Changes to a nanobody modelled against a bacterial antitoxin

The target was a bacterial antitoxin, with this sequence: MTTWRRKSKGDARALIGELKDNLYYLDMVAEDGVPLATVVSKLSIDEYKRLRNAGYAFDALKRQKIADYESLKGTDLSSWAGKSTEELIDSIFDKLNMLKIKFPHVAESDKYRWNVRVENIRKRIWLLLKHVGA

The starting nanobody, numbered sequentially along its chain: QVQLVESGGGLVQAGGSLRLSCAASGFTDDFFYLAWYRQAPGKEREWVAAIIVLIGVTKYADSVKGRFTISRDNAKNTVYLQMNSLKPEDTAVYYCYVRNFSPYWGQGTQVTVSA

Modelled complex:
């Protein structure tokens, strides 16, 4: 019981840490004028993959559904109100994985709207961290 | 209606200091990202300093590192930029920028650094 609780707490911290590390790099691209090419390899999905493969229960981070926050209303993320913690985590890491896979094979161009893709991931990480109280 | 009001700008000699303030009003939720940007005449707006609130990290553009300090006062809902060792190239309109899920910009405050 104590070892299981210690491991589960460590797994949650590892996932939250990975989300925060990814947020740091995405903020550099979105706000600081840093080219995506310089940070895309630093984005990580490793803790998420390890936990998903181990059958980790992501809703354990927060069992309540995502609240209808006032700042969320009228935004492109308003449809996330009422969705689960696990759904949001999966969305974040699916988008991160797709960004990491596709970006090296596609020239930087407005056609792929990489700034929009970065922003979509940033917003979802913000929502998750607000939701779980991290 | 939400508002960001910058203050503290002005004329100062090279080597001097200024402290900019940005008072936020009308907001019901916490911000995730707080920043200062600046725009010199004939140039594009550029990022200067930021607080990534959700991870507790401050960041600075290379051109201001060691001279500028960004901070906040949660009780007053105010963001600050302490600018030391000012140079003529720091002359610009300085803009407060805050984010929840939407971006918000202040109207700007002029900083002029004379030789």
């Amino acid at each position: 019981m104590t070892t299981w609780r210690r491991k589960s707490k460590g797994d949650a911290r590892a996932l939250i840490g990975e989300l925060k590390d990814n947020l740091y790099y995405l903020d550099m691209v979105a706000e600081d004028g840093v080219p995506l090419a310089t940070v895309v390899s630093k984005l990580s999905i490793d803790e998420y993959k390890r936990l998903r493969n181990a059958g980790y229960a992501f809703d354990a981070l927060k069992r309540q559904k995502i609240a209808d926050y006032e700042s969320l209303k009228g935004t492109d993320l308003s449809s996330w109100a009422g969705k689960s913690t696990e759904e949001l985590i999966d969305s974040i890491f699916d988008k991160l994985n797709m960004l990491k896979i596709k970006f090296p094979h596609v020239a930087e161009s407005d056609k792929y709207r990489w700034n929009v893709r970065v922003e979509n991931i940033r917003k979802r990480i913000w929502l998750l961290l607000k939701h779980v109280g991290a | 209606q939400v508002q960001l009001v910058e203050s503290g700008g002005g004329l100062v000699q090279a080597g001097g200091s200024l402290r900019l303030s940005c008072a936020a009003s009308g907001f019901t939720d916490d911000f995730f990202y707080l920043a200062w940007y600046r725009q010199a005449p004939g140039k594009e707006r550029e990022w200067v300093a930021a607080i990534i609130v959700l991870i507790g990290v401050t960041k600075y553009a290379d051109s201001v590192k060691g001279r500028f300090t960004i901070s906040r006062d949660n009780a007053k809902n105010t963001v600050y930029l302490q600018m030391n060792s000012l140079k003529p190239e720091d002359t610009a309109v300085y803009y407060c920028y805050v984010r929840n899920f939407s971006p918000y910009w202040g109207q700007g405050t002029q900083v002029t650094v004379s030789a």

All structures and outcomes here were computed rather than measured, so every effect on binding is a prediction.

The first mutant combined Val53Thr and Leu54Phe in CDR2, and the modelled interaction got stronger than in the starting design. Position 53 made no steady contact with either side chain. Leu54 had rested against the target's Trp126 and Leu129. Phe54 kept that contact, reached the target's Leu23 and Lys130, and formed a backbone hydrogen bond to its Lys20. The larger ring probably covered this mostly nonpolar patch between helices more fully, although the two changes were not tested apart. This mutant became the reference, the best design so far and the basis for further changes.

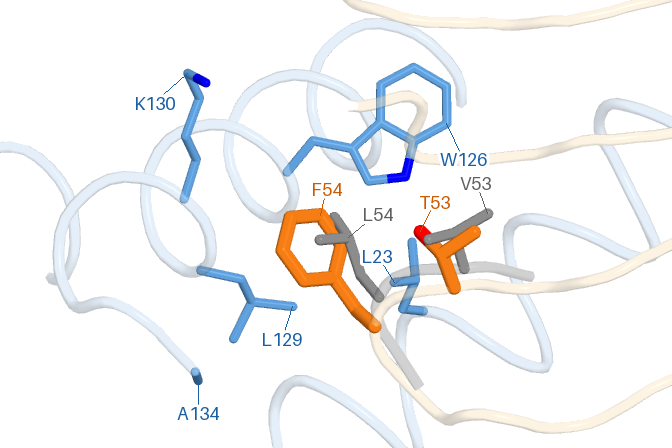
Leu54Phe and Val53Thr near the target's Leu23, Trp126, Leu129 and Lys130, with old side chains in gray, new ones in orange and target residues in blue. Each close-up shows one of several predicted models, with close polar atoms joined by dashes; only those that persist from model to model count as bonds in the text.

Asp29Glu in CDR1, made together with Tyr97Glu in CDR3, gave a large predicted loss. Asp29 had hydrogen-bonded to the target's Ser71 and formed a salt bridge with its Lys130, while Tyr97 had lain against the target's Glu31 and hydrogen-bonded to it. The mutant could not be placed reliably, so its contacts were unknown. A longer acid at 29 may have fitted poorly, and an acid at 97 would be expected to repel Glu31. Neither change was kept.

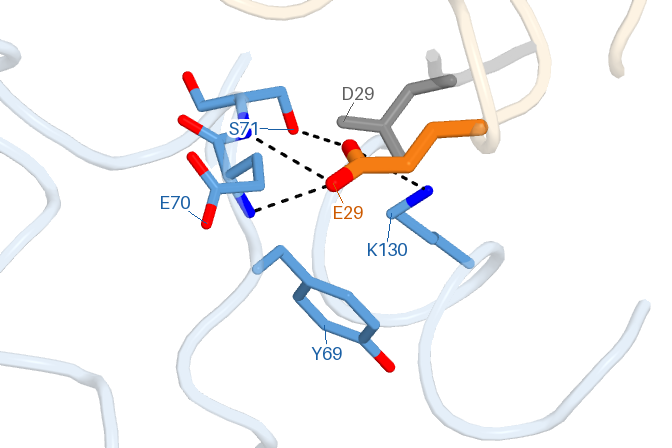
Asp29Glu with the target's Tyr69, Glu70, Ser71 and Lys130.

Phe31Leu in CDR1 and Ser102Arg in CDR3 were together predicted to stabilize the complex. The binder's position 31 had no lasting contact before or after. Ser102 had only grazed Thr75 in a target loop, whereas Arg102 lay against it and hydrogen-bonded to the backbone of neighbouring Lys73. Elsewhere, the binder's Asp30 gained a salt bridge to the target's Lys130, and its Val57 met the target's Tyr24. Arginine is well suited to reaching exposed backbone carbonyls, but the gain could not be assigned to either change. The pair was carried into a new reference.

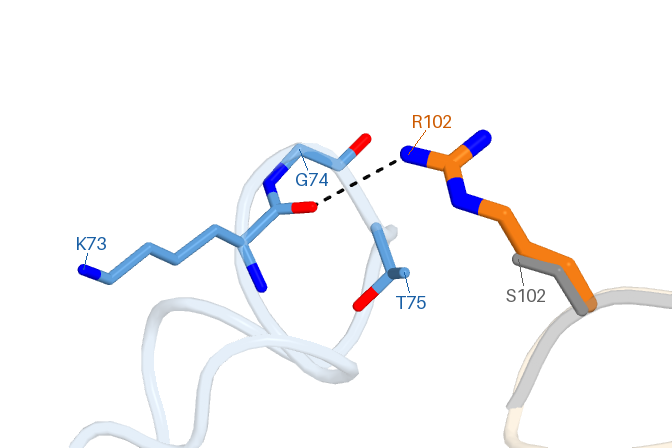
Ser102Arg beside the target's Lys73, Gly74 and Thr75.

With Ile52Glu in CDR2 and Asn100Ser in CDR3, the modelled interaction was essentially unchanged. Ile52 had touched the target's Tyr24 and Asp27; Glu52 kept only Asp27, placing two negative charges close together. Ser100 gave up the contact Asn100 had made with the target's Ser71 and merely brushed its Trp126. The binder's Phe54 traded the target's Leu23 for Ala134, while the binder's Phe32 and Ile55 lost touch with the target's Lys130 and Lys20, respectively. These contacts did not explain the neutral result, and the reference stayed as it was.

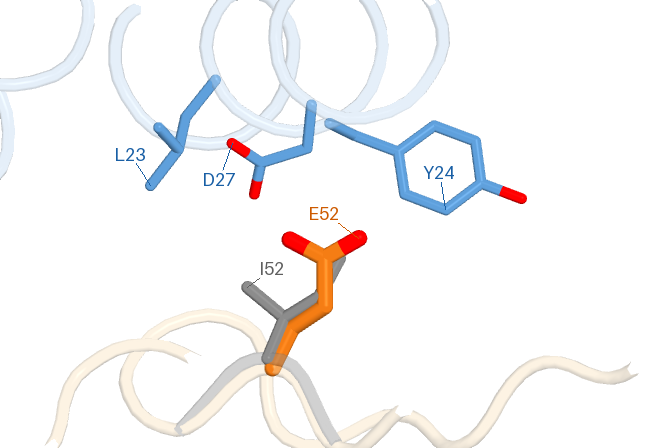
Ile52Glu with the target's Leu23, Tyr24 and Asp27.

Phe54Tyr, made alone, was predicted to destabilize the complex severely. The tyrosine kept the backbone hydrogen bond to the target's Lys20 and added hydrogen bonds to Asp27 and the backbone of Tyr24, but it no longer lay against Trp126 or Lys130. The binder's Asp30 and Phe32 also lost Lys130, although its Phe101 picked that residue up, and its Ile52 lost Asp27. The hydroxyl seemed to have drawn the ring toward polar partners, and the new hydrogen bonds apparently did not repay the lost packing. Phe54 was retained.

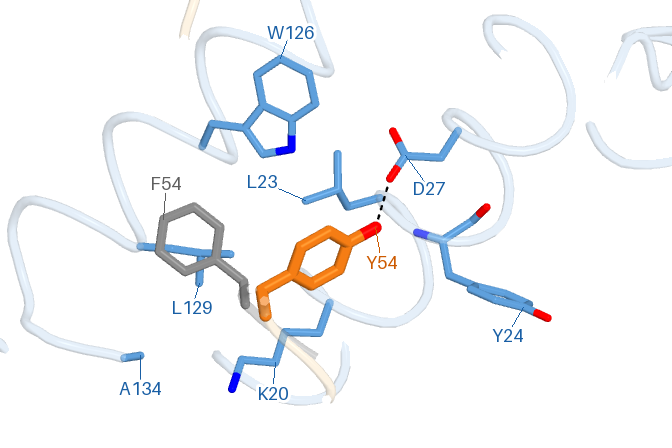
Phe54Tyr among the target's Lys20, Leu23, Tyr24, Asp27, Trp126 and Leu129.

Two CDR3 changes, Arg99Glu and Arg102Ser, made the modelled interaction much weaker. Arg99 had formed a salt bridge with the target's Glu119 and rested on its Trp126, despite the like charge of its Arg122 nearby. Arg102 had held the target loop at Lys73 and Thr75. No dependable binding geometry emerged for the mutant. Reversing the charge at 99 plausibly turned attraction to Glu119 into repulsion, but this mutant could not separate that effect from the loss of Arg102. It was discarded.

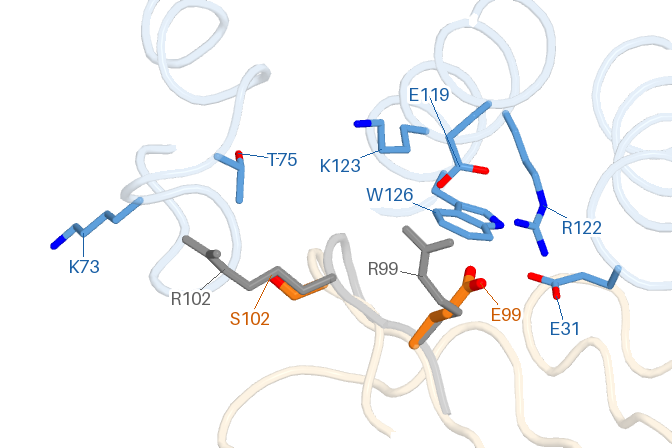
Arg99Glu and Arg102Ser laid onto the reference pose, with the target's Lys73, Thr75, Glu119, Arg122 and Trp126.

Ile52Ser on its own produced a predicted gain. Where isoleucine had only pressed against the target's Tyr24 and Asp27, serine hydrogen-bonded to Asp27. The binder's Asp29 also gained a hydrogen bond to the backbone of the target's Glu70, while Phe54 lost contact with the target's Leu23. A small hydroxyl probably suited the Asp27 carboxylate better than a hydrocarbon did, offering a partner that the earlier glutamate could not readily provide. This mutant became the reference.

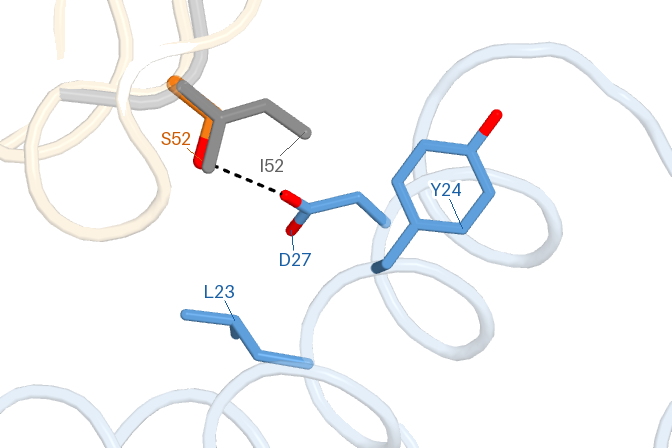
Ile52Ser with the target's Leu23, Tyr24 and Asp27.

Thr28Arg in CDR1 left the predicted stability of the complex about the same. Thr28 had scarcely reached the target's Glu70, and Arg28 lay against it without forming a salt bridge. Bringing an opposite charge near this peripheral residue was apparently not enough to matter, and the change was not adopted.

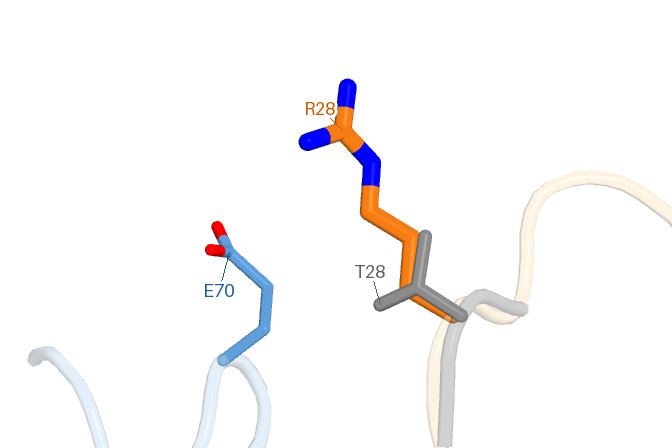
Thr28Arg beside the target's Glu70.

The mutant carrying Asp29Arg and Phe101Asp showed a large predicted loss. Asp29 had linked the target's Glu70, Ser71 and Lys130. Phe101, in CDR3, had sat among the target's Ser71, Leu72, Leu77, Lys123, Trp126 and Leu127. The mutant's position on the target was too uncertain to read new contacts. Either change could have been costly, since one put a positive charge by Lys130 and the other put a carboxylate into a largely hydrophobic pocket. Both were dropped.

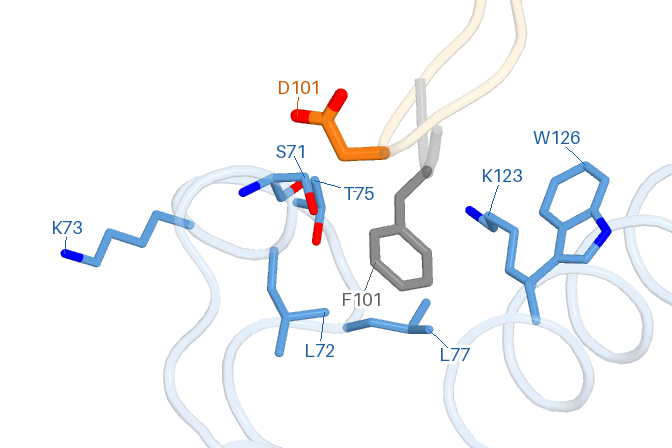
Phe101Asp laid onto the reference pose, among the target's Ser71, Leu72, Leu77, Lys123 and Trp126.

Tyr97Leu with Phe101Trp weakened the modelled interaction. Leu97 could not replace the tyrosine's hydrogen bond to the target's Glu31 and hardly met that residue, although the binder's Arg99 gained a salt bridge to it. Trp101 stayed in the pocket, hydrogen-bonded to the target's Ser71 and exchanged Lys123 for Lys130. Meanwhile the binder's Asp29 lost its hydrogen bonds to the backbone of Glu70 and Ser71, and its Asn100 lost Ser71. The bulkier ring may have disturbed these neighbours, but the missing tyrosine could equally have been responsible. The reference was kept.

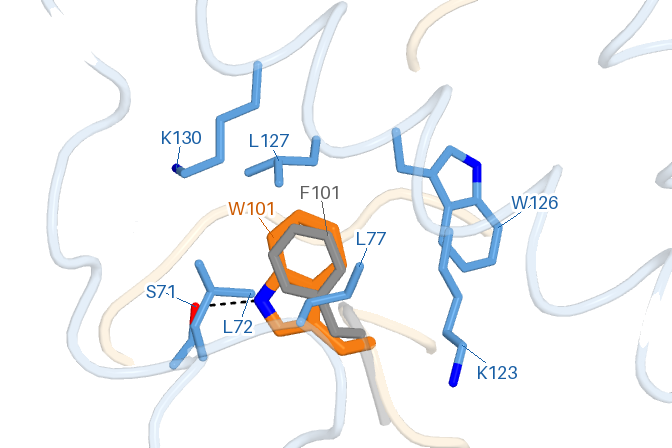
Phe101Trp among the target's Ser71, Leu72, Leu77, Trp126, Leu127 and Lys130.

Arg102Ser, now made alone, had no appreciable predicted effect. In the reference, Arg102 hydrogen-bonded to the backbone of the target's Lys73 and Gly74 and lay on Thr75; serine kept only a glancing contact with Thr75. Those loop contacts therefore seemed dispensable. This pointed to Arg99Glu as the likelier cause of the earlier loss, and cast doubt on crediting Arg102 for the gain it had shared with Phe31Leu, though both came on earlier backgrounds. Arg102 remained in the reference.

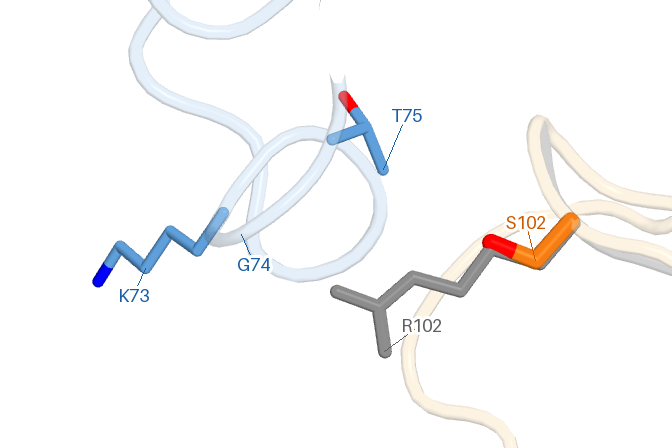
Arg102Ser beside the target's Lys73, Gly74 and Thr75.

Phe32Met in CDR1 and Ile55Tyr in CDR2 were predicted to destabilize the complex greatly. The binder's Phe32 had rested on the target's Trp126 and Lys130, and its Ile55 on the target's Leu23 and Tyr24. Modelling did not settle on a trustworthy arrangement for the mutant. A flexible methionine may have been a poor substitute for a flat ring, or tyrosine may have been too large for its place against the helix. Neither was carried forward.

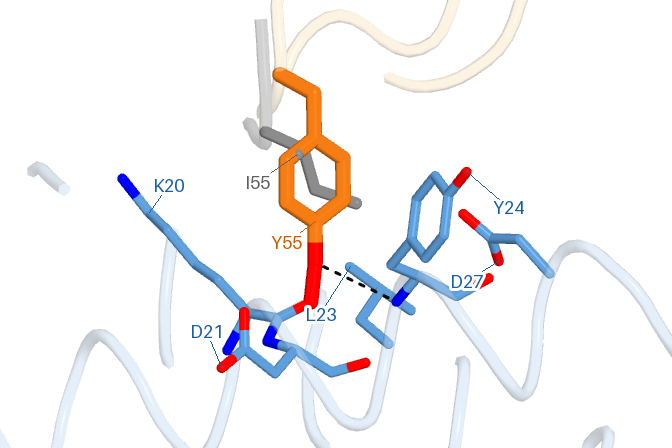
Ile55Tyr near the target's Lys20, Asp21, Leu23, Tyr24 and Asp27.

For Asp29Leu combined with Tyr97Gly, the modelled interaction got far weaker. The mutant had no reliable placement on the target. Leucine could not have supplied the side-chain hydrogen bonding and charge that Asp29 offered the target's Ser71 and Lys130, and glycine left no side chain to meet its Glu31. Every mutant altering the binder's position 29 or 97 had fared poorly up to this point, but always with a second change present. The reference stood.

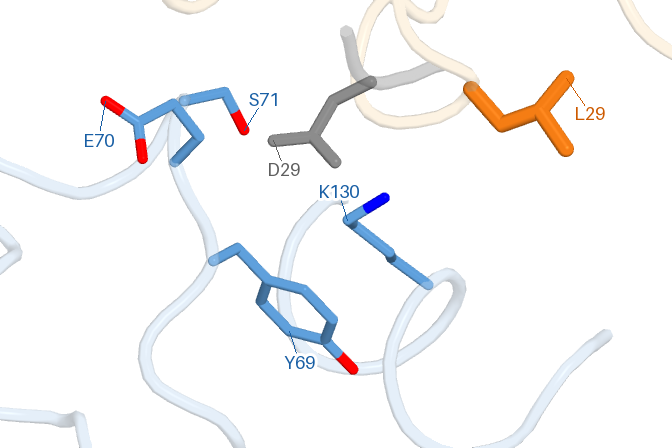
Asp29Leu laid onto the reference pose, with the target's Tyr69, Glu70, Ser71 and Lys130.

A large predicted loss followed Lys59Ile in CDR2 and Arg99Lys in CDR3. Lys59 had lain along the target's Tyr24 and formed a salt bridge with its Asp32. The mutant bound in a different modelled orientation, with Ile59 against the target's Tyr25, Met28 and Lys42. Lys99 kept the positive charge but made no steady contact, losing the target's Glu119 and Trp126. The two salt bridges may have helped fix the original orientation, though their separate contributions were unknown. The mutant was set aside.

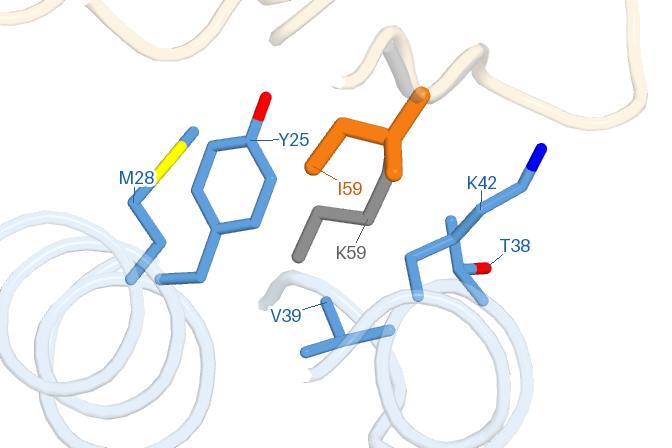
Lys59Ile near the target's Tyr25, Met28 and Lys42, with the reference binder laid onto the mutant's pose.

Asp30Ser in CDR1 was roughly neutral for the modelled interaction. The salt bridge from Asp30 to the target's Lys130 gave way to a faint contact, and the binder's Asp29 lost its hydrogen bond to the backbone of the target's Glu70. Asp29 still paired with Lys130, which may have made a second acid redundant. The reference kept Asp30.

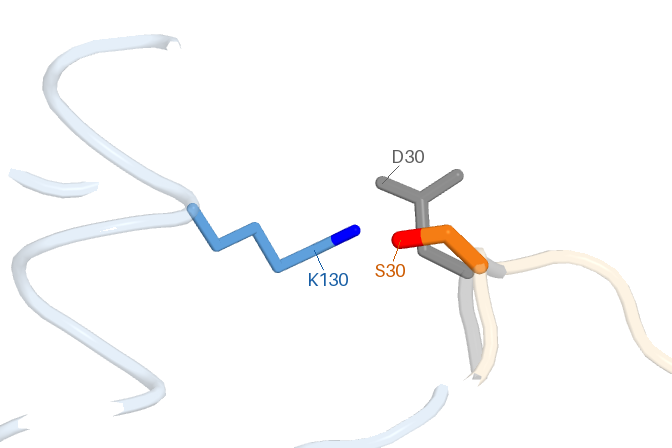
Asp30Ser beside the target's Lys130.

Phe54Gln together with Phe101Asn was predicted to destabilize the complex sharply. The two rings had contacted the target's Trp126, with Phe54 also meeting Leu129 and Lys130, and Phe101 filling the pocket by Leu72, Leu77 and Leu127. The mutant's binding geometry could not be established. Smaller polar amides would be expected to cover these hydrophobic surfaces poorly, although the blame could not be divided between them. Both phenylalanines stayed.

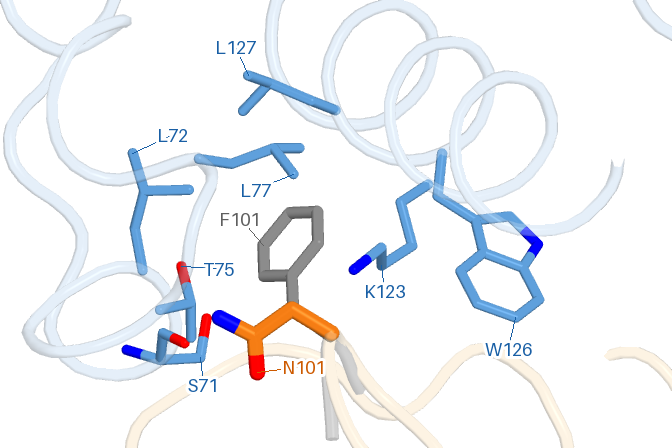
Phe101Asn laid onto the reference pose, among the target's Ser71, Leu72, Leu77, Trp126 and Leu127.

Arg102Lys brought neither a predicted gain nor a predicted loss. Lysine still lay against the target's Thr75 but lacked the arginine's hydrogen bonds to the backbone of Lys73 and Gly74. As with serine, their absence seemed to cost little, perhaps because water could satisfy this loop equally well. The reference was unchanged.

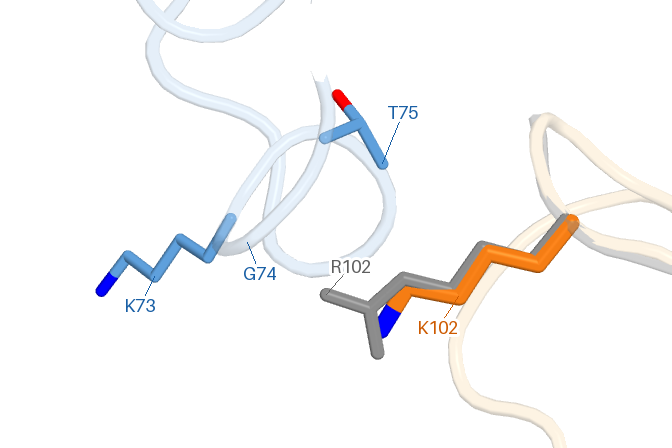
Arg102Lys with the target's Lys73, Gly74 and Thr75.

After Arg102Ile, the modelled interaction stayed about as strong as before. Isoleucine touched the target's Thr75, with no positive charge and no hydrogen bonds to the loop backbone. Polar, charged and nonpolar side chains had thus all been tolerated here, suggesting that the position contributed little. The change was not taken up.

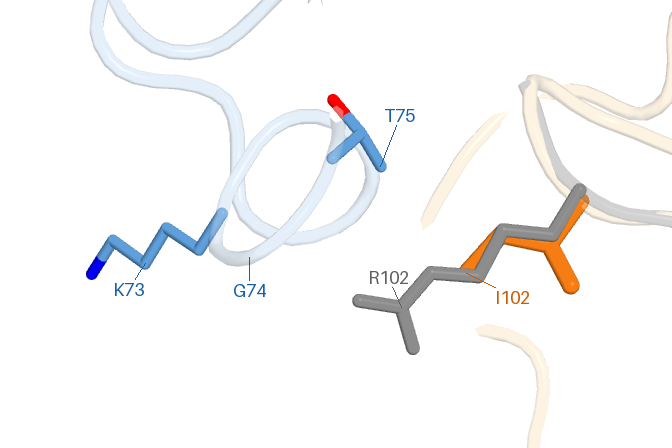
Arg102Ile with the target's Lys73, Gly74 and Thr75.

The best design overall was the reference established by Ile52Ser, which also carried Phe31Leu, Val53Thr, Leu54Phe and Ser102Arg. Its modelled interaction was much stronger than that of the starting nanobody, and its interface was predicted with confidence.

Its sequence was: QVQLVESGGGLVQAGGSLRLSCAASGFTDDLFYLAWYRQAPGKEREWVAAISTFIGVTKYADSVKGRFTISRDNAKNTVYLQMNSLKPEDTAVYYCYVRNFRPYWGQGTQVTVSA

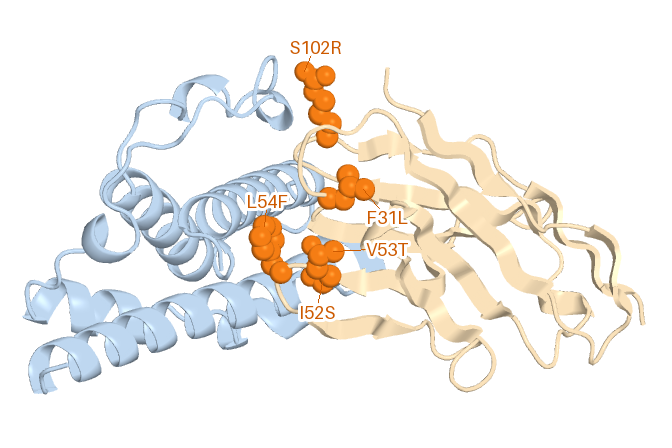
The whole final complex, with the target in pale blue, the binder in pale orange and the side chains that differ from the start as orange spheres.

For this target, the predictions favored aromatic cover around its Trp126, supplied by the binder's Phe32, Phe54 and Phe101, and a small hydrogen-bond donor at binder position 52 facing the target's Asp27. Single changes gave the clearest evidence: serine over isoleucine at 52, and phenylalanine over tyrosine at 54. On the weaker evidence of paired changes, the predictions also favored keeping the binder's Phe32 and Phe101, its Ile55 against the target's Leu23 and Tyr24, and a set of polar anchors: Asp29 for the target's Ser71 and Lys130, Lys59 for its Asp32, Tyr97 for its Glu31, and Arg99 for its Glu119. Binder positions 28, 30 and 102 tolerated the changes tried, and extra contacts there appeared to offer little. The predictions argued against polar groups in place of the hydrophobic rings, against removing or reversing the anchoring charges, and against accepting new hydrogen bonds at the expense of packing on the target's Trp126.